The target is the delta subunit of ATP synthase, or possibly one domain of it. Its binding site spans helices rich in acidic residues and neighbouring strands, and the binder is a 126-residue nanobody. All structures and binding effects described here come from computation, not from experiment.

Target sequence: MAGARARRYARAVFELATEEGDVDGWVERLATLRDVLTTPDARMVLANPAIAARRRQEAAAALVEDRVGPRGANLARLLVGAGRLDQIEGVIEEYERLADEAAGRVQATAVTAVPLEERDAERLRTELTRRMGRDVRLATSVDPAIVGGLVLRVGDHVIDSSVATRLRQLRRQLAGVEN

Starting nanobody: QVQLQESGGGLVMTGGSLRLSCAVSGRFSSLRGMAWFRQAPGKEREFVSGMNLSDGSTYSADSVKDRFTISRDKTKNTVYLQMNSLKPEDTAVYYCAANYSSSIFRIVSADYLRYWGQGTQVTVSS

The predicted pose of the binder on its target:
């Protein structure tokens, strides 16, 4: 779950990406920033308070610029300068969510104590699609620690309900989100 | 710096089963999503099944979702594809693929997958 700072960075990047017409390309740039800047070796330099902040920022930009371009290098400087490299995972998660939403795509995850039968999964996916009017894809997961029912994650919303009664109640809750 | 190696392919009769393995070497901790794709002769690679490595949730193509199961062994950095009730239509080269994204929408598209194995042949005979 992305924190408020990560969501703010992700929205700013999404606005830039939309302006450039390259929303999918920025998915790759953000992932490259994470892969390059969060290795143990990179952290020894970029998170080291004994190294001047400007030098850390310049090192981060130099490591990534030929792969992510000047705007990506600027983001690297900002994250390092603010001491917020630990936010990069949250930035990626929220950015991907924004990109999917803009494309009319919604990811949902159903977590149940026992495997959700395919028939029930399809009913849930169909109901979500009908209520939201969007391309919904449903992943499933089993967690025996769940005390009865179903945990449903849709975008940044979490719905925790029993399977039998909550499918009917889910229609009401999604109508509120949709409306 | 991540390498993927598939194994477990082979020849099987219609109705049979196979389990494919994908061993991951290198920086497994940077991966967030893994998927199996397949490519029949003369066709594009197509998505088969995928997993979010963070929460273990899975998503499978409609054509295989009641027959194939993706799973993992966290202790061995290995992902599996259990294929049951095999049909001649399942004949293809099967590829393991991985990415730093766990989004279903990115896992299902070959264009977004950064790391690929060499592939393993599965042949289903009548």
């Amino acid at each position: 779950m992305a924190g408020a700072r990560a969501r703010r960075y992700a929205r700013a990047v999404f606005e830039l990406a939309t302006e450039e017409g390259d929303v999918d390309g920025w998915v790759e740039r953000l992932a490259t920033l994470r892969d390059v800047l969060t290795t143990p070796d990179a952290r020894m330099v970029l998170a080291n308070p004994a190294i001047a902040a400007r030098r850390r920022q310049e090192a981060a930009a130099a490591l990534v610029e030929d792969r992510v371009g000047p705007r990506g290098a600027n983001l690297a400087r900002l994250l390092v300068g603010a001491g917020r490299l630990d936010q990069i995972e949250g930035v990626i998660e929220e950015y991907e969510r924004l990109a999917d939403e803009a494309a009319g795509r919604v990811q949902a995850t159903a977590v149940t104590a026992v495997p959700l039968e395919e028939r029930d999964a399809e009913r849930l996916r169909t109901e979500l699609t009908r209520r939201m009017g969007r391309d919904v894809r449903l992943a499933t997961s089993v967690d025996p620690a769940i005390v009865g029912g179903l945990v449903l994650r849709v975008g940044d919303h979490v719905i925790d309900s029993s399977v039998a009664t909550r499918l009917r109640q889910l229609r009401r809750q999604l109508a509120g989100v949709e409306n | 710096q991540v390498q993927l190696q598939e194994s477990g392919g082979g020849l099987v009769m219609t109705g049979g089963s196979l389990r494919l393995s994908c061993a991951v070497s290198g920086r497994f901790s940077s991966l967030r999503g893994m998927a199996w794709f397949r490519q029949a002769p003369g066709k594009e690679r197509e998505f088969v099944s995928g997993m979010n490595l963070s929460d273990g949730s899975t998503y499978s193509a409609d054509s295989v979702k009641d027959r194939f199961t993706i799973s993992r062994d966290k202790t061995k950095n290995t992902v599996y594809l259990q294929m049951n009730s095999l049909k001649p239509e399942d004949t293809a080269v099967y590829y393991c693929a991985a990415n730093y994204s766990s989004s279903i929408f990115r896992i299902v598209s070959a264009d977004y997958l950064r790391y690929w194995g060499q592939g393993t042949q599965v042949t289903v005979s009548s």

Residues are numbered sequentially along each chain, not by an antibody scheme. Mutations are always in the binder, and each round is compared with the current lead, initially the starting nanobody.

Round 1. What does Y100R, in CDR3, do?

Prediction: Affinity is predicted to rise sharply, making this the current lead. The tyrosine packs against target E28 and A31 and hydrogen-bonds to E28. Arginine keeps the A31 contact, forms salt bridges with target E28 and D35, and hydrogen-bonds to T32. A long, positive side chain probably suits this acidic helix. Binder S30 also gains a hydrogen bond to target D35, as does binder Y59 to target R137.

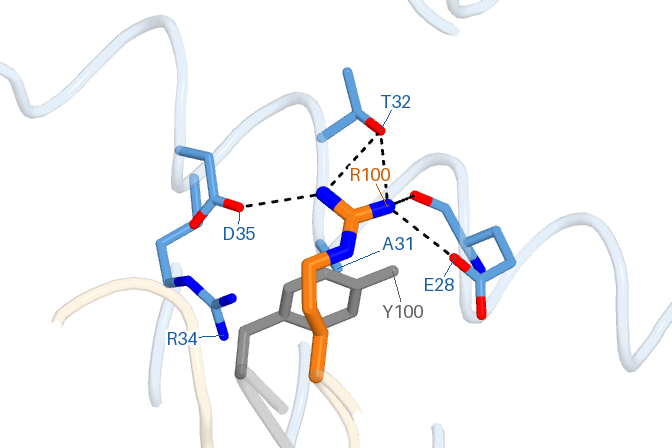
Y100R beside target E28, A31, T32 and D35, with the old side chain gray, the new one orange and target residues blue. In every panel, a dashed line is a polar contact in that particular model; a bond that most other predictions lack is treated as absent in the text.

Round 2. How does N99T + R100Y fare in CDR3?

Prediction: It is expected to be a much weaker binder. Tyrosine packs on target E28 and A31 without the salt bridges, and T99 loses asparagine's faint contact with E28. Given round 1, losing the arginine is the likely cause, though N99T may contribute.

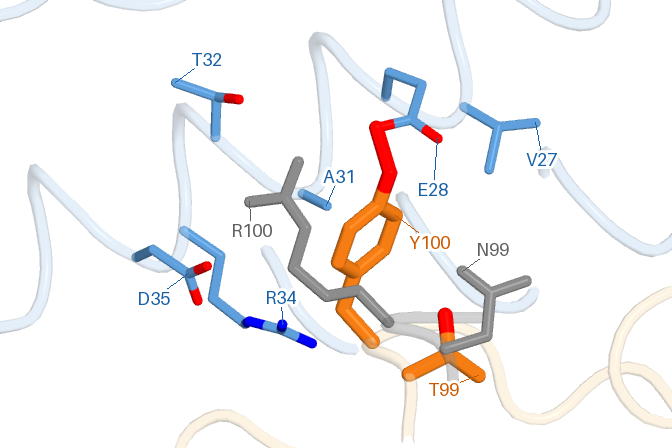
N99T + R100Y near target E28, A31 and D35.

Round 3. What follows from R100T + F105W, both in CDR3?

Prediction: The pair is predicted to impair binding. Threonine gives up the salt bridges and offers only a backbone hydrogen bond to target R34. Tryptophan occupies much the same strand surface as phenylalanine and adds a hydrogen bond to the backbone of target V106. The lost charge plausibly dominates, but this round cannot separate the mutations.

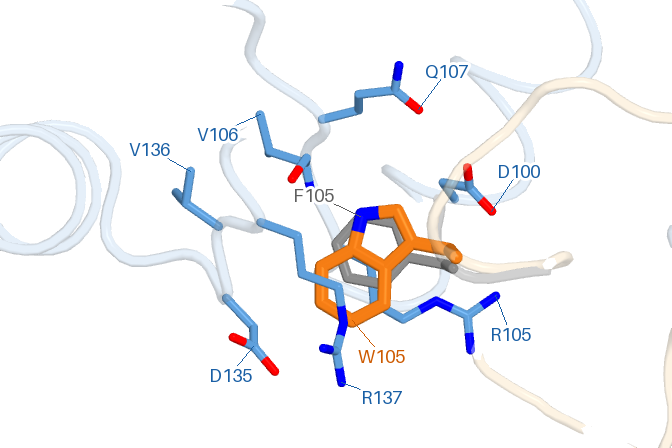
F105W among target R105, V106, D135 and R137.

Round 4. And R100Y + F105W?

Prediction: Predicted affinity falls steeply. Tryptophan makes the same contacts as in round 3. Tyrosine packs on target V27, E28 and A31 and hydrogen-bonds to E28, yet a neutral ring seems a poor substitute for arginine's charge.

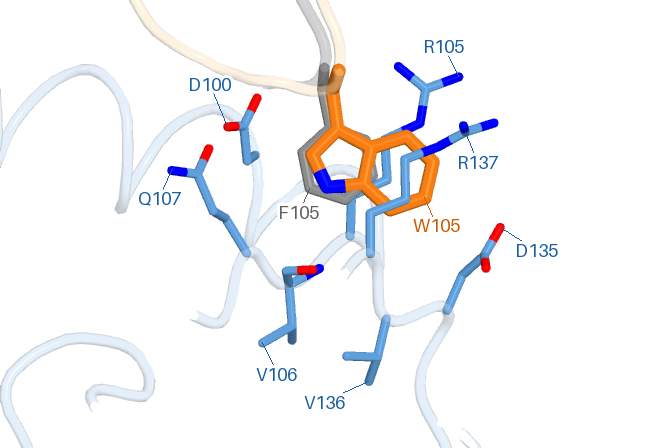
F105W with target D100, R105, V106 and R137.

Round 5. What is the effect of S30D in CDR1?

Prediction: This mutation is predicted to be very harmful. Serine hydrogen-bonds to target D35, whereas aspartate sets a negative charge against it. Repulsion may explain why the pose shifts, detaching binder T58 and Y59 from target T140 and R137.

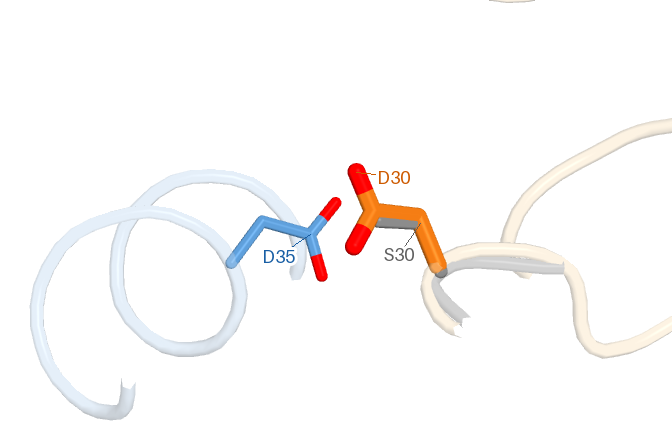
S30D beside target D35, with the old binder laid onto the new pose.

Round 6. Where does Y112V, in CDR3, take the design?

Prediction: It is predicted to impair binding severely. Tyrosine rests against target D24, while valine makes no lasting contact with the target, presumably because it is too short.

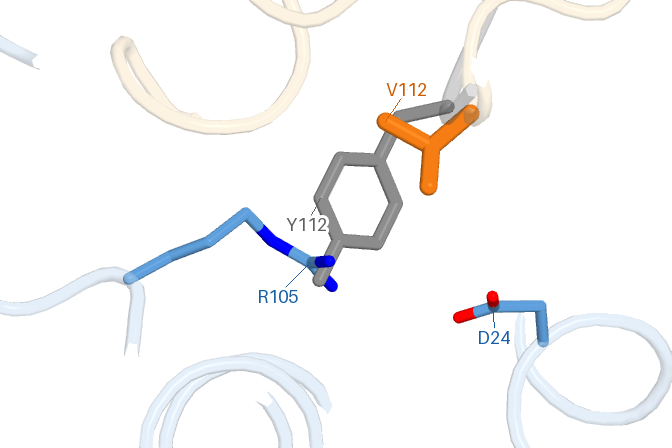
Y112V near target D24 and R105, with the old binder laid onto the new pose.

Round 7. How does Y59W in CDR2 compare?

Prediction: A weaker binder is expected. Tyrosine hydrogen-bonds to target R137 and packs against R137 and L138, but tryptophan only grazes L138. The bulkier ring apparently fits this strand less well. Binder K65 also loses its salt bridge to target E122.

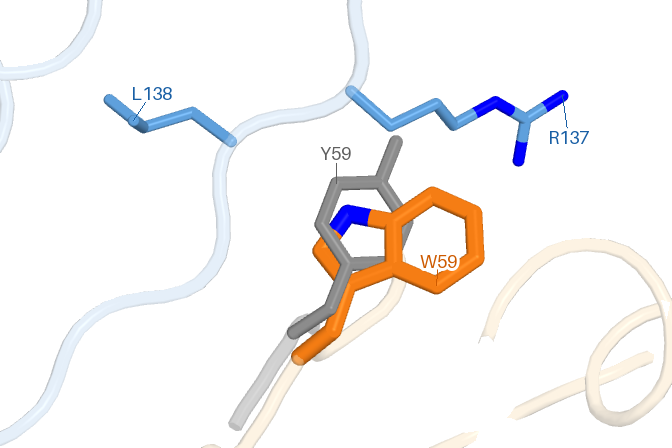
Y59W next to target R137 and L138.

Round 8. What happens with F105E in CDR3?

Prediction: Predicted affinity drops greatly, and the variant cannot be placed reliably on the target. Phenylalanine lies against target D100, R105, V106, Q107, D135 and R137. Despite the arginines there, glutamate probably fails to replace the ring's broad surface, and it may be repelled by the aspartates.

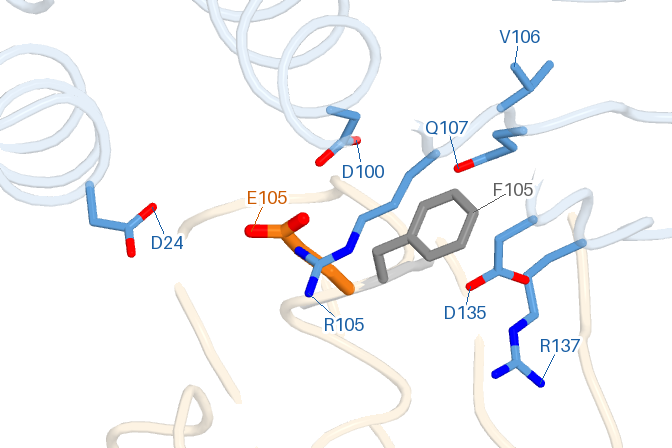
F105E near target D100, R105, D135 and R137, with the variant laid onto the earlier design's pose.

Round 9. What does F105W do on its own?

Prediction: It is predicted to improve binding and joins R100 in the current lead. Tryptophan keeps most of phenylalanine's packing, trades target Q107 for V136, and hydrogen-bonds to the backbone of target V106, probably through its ring NH. This suggests that the losses in rounds 3 and 4 come from position 100.

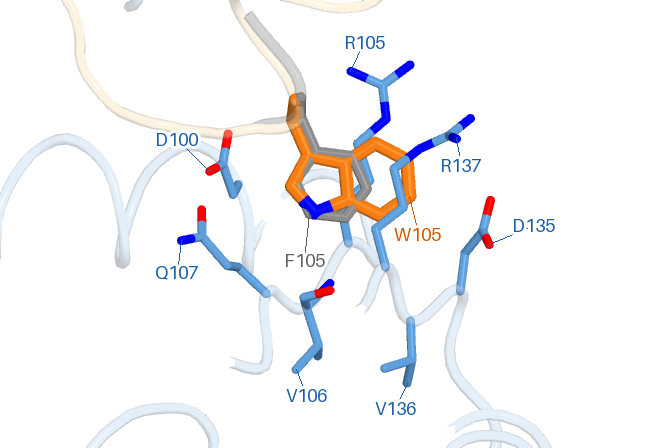
F105W against target V106, Q107, V136 and R137.

Round 10. What about S57T in CDR2?

Prediction: The mutation is predicted to be harmful. Serine lightly brushes target T109, A139, T140 and S141, and threonine brushes only A139. Binder T58 loses its backbone hydrogen bond with target T140, and binder I104 loses its hold on target Q107's hydrogen bond and on A139. The extra methyl group may disturb how the binder meets the strand.

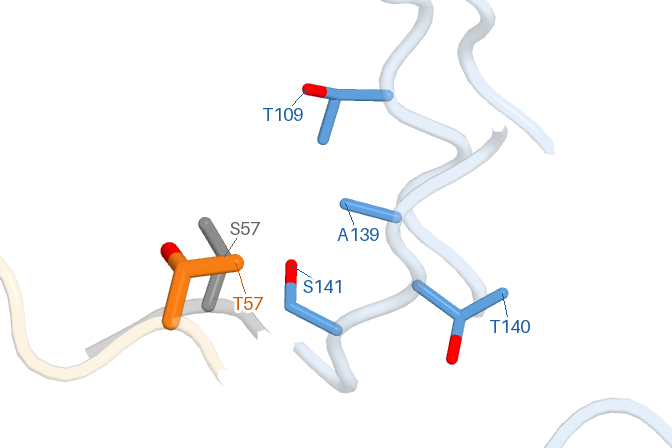
S57T near target T109, A139, T140 and S141.

Round 11. How does the CDR3 pair R100Y + S101V perform?

Prediction: Much weaker binding is predicted. The salt bridges at position 100 disappear again. Valine packs on target V27 but cannot make serine's hydrogen bond to target E96. Its own effect remains unknown, since R100Y could account for the fall.

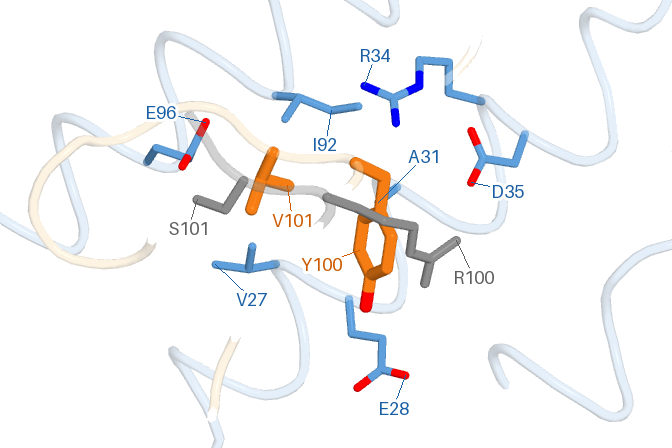
R100Y + S101V with target V27, E28, D35 and E96.

Round 12. What comes of S57T + S101T, in CDR2 and CDR3?

Prediction: Predicted affinity falls a long way. T101 keeps the hydrogen bond to target E96 and adds packing on V27, I92 and E96. However, T57 has no stable target contact, and binder T58 and Y59 let go of target T140 and R137. S57T is already unfavorable alone, and the contacts at position 101 do not explain the larger loss.

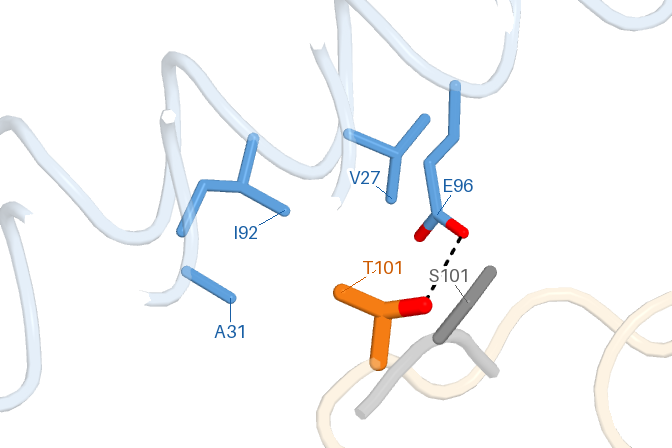
S101T among target V27, I92 and E96.

Round 13. What does S57N do?

Prediction: It is predicted to impair binding. Asparagine packs on target A139, which serine only brushes, but binder I104 loses A139 and binder Y59 moves from target R137 to A139. Together with the threonine result, this suggests little room for anything larger than serine.

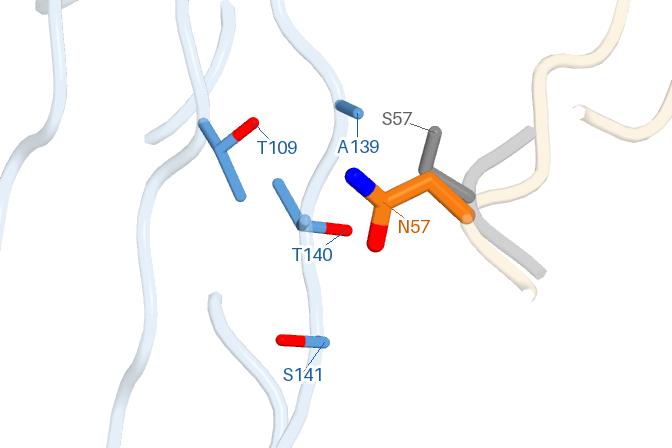
S57N beside target T109, A139 and T140.

Round 14. What is the result of S103R + V108T in CDR3?

Prediction: This variant is expected to be a stronger binder and becomes the current lead. Serine's hydrogen bond to target D100 becomes a salt bridge, and the arginine also packs along target E96, R97 and Q107. Threonine hydrogen-bonds to target R137, which valine scarcely reaches, although binder Y59 loses its own hydrogen bond there. Either mutation, or both, could supply the gain.

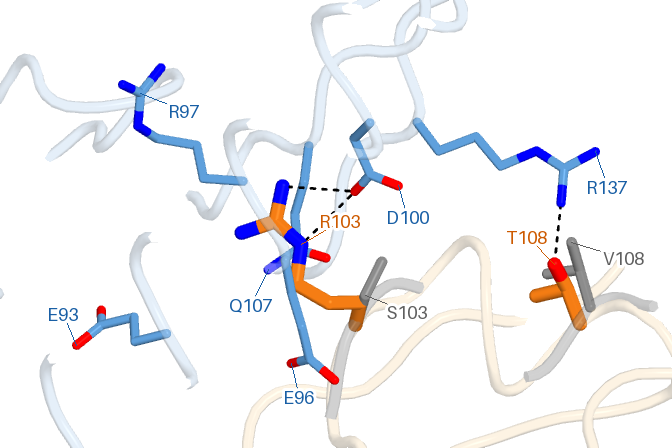
S103R + V108T with target E96, R97, D100 and R137.

Round 15. How does R32D in CDR1 affect the design?

Prediction: It is predicted to be very harmful, and no dependable pose emerges. The arginine forms a salt bridge with target E89 and packs against target R34 despite their like charges. Aspartate might seem a better partner for R34, but losing the bridge and facing E89 with a negative charge probably costs more.

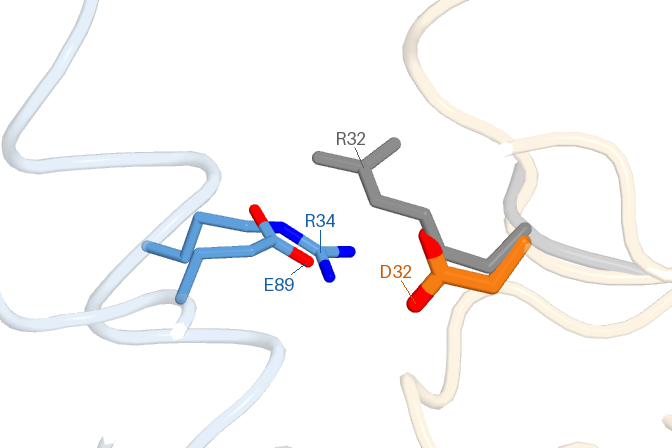
R32D near target R34 and E89, with the variant laid onto the earlier design's pose.

Round 16. What does W105A + R106I do in CDR3?

Prediction: Predicted affinity falls drastically, and the binder's placement is uncertain. Alanine removes the ring that covers the strand surface and bonds to target V106. Isoleucine removes the charge of an arginine that bridges to target D24 and packs on V27. Both losses are plausible causes, and their shares cannot be separated.

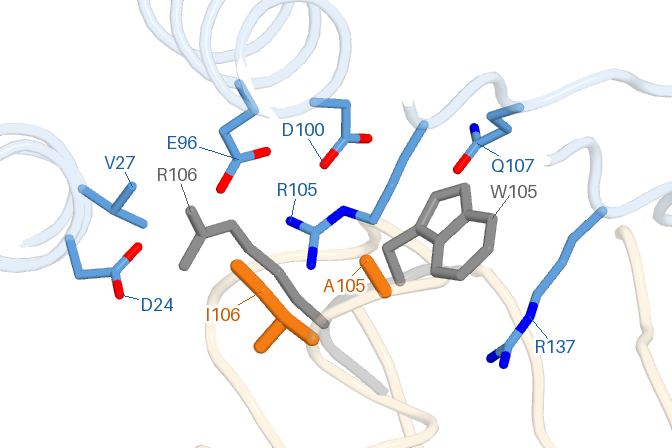
W105A + R106I near target D24, V27, R105 and R137, with the variant laid onto the earlier design's pose.

The best design overall is that of round 14, carrying Y100R + S103R + F105W + V108T. It is predicted to bind far more strongly than the starting nanobody, with a confidently modelled interface.

Final nanobody: QVQLQESGGGLVMTGGSLRLSCAVSGRFSSLRGMAWFRQAPGKEREFVSGMNLSDGSTYSADSVKDRFTISRDKTKNTVYLQMNSLKPEDTAVYYCAANRSSRIWRITSADYLRYWGQGTQVTVSS

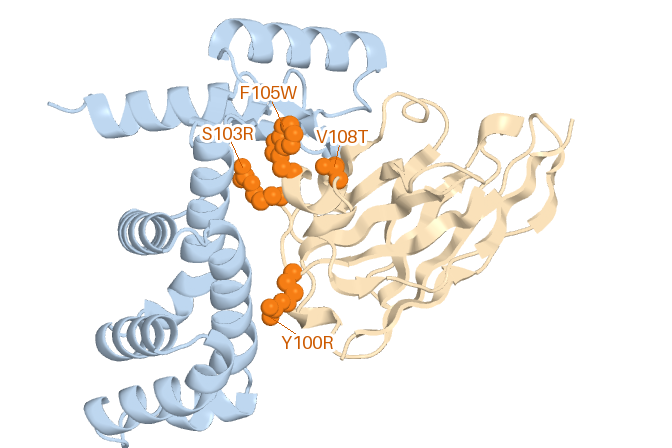
The final complex, with the target pale blue, the binder pale orange and side chains that differ from the start shown as orange spheres.

The predictions favor positive charge facing the target's acidic helices. The clearest cases are binder R100 against E28 and D35, and binder R32 against E89. Binder R103 against D100 and binder R106 against D24 fit the pattern, though neither is tested alone. On the strands, the predictions favor a large aromatic at binder position 105, preferably tryptophan, and tyrosine at 59. Tyrosine is also preferred at 112, beside target D24, as is serine at 30 and 57. The hydroxyls of binder S101 and T108 supply hydrogen bonds whose separate value is unresolved. The changes to avoid are acidic residues at binder positions 30, 32 and 105, loss of the charge at 100, a short side chain at 112, and added bulk at 57 or 59.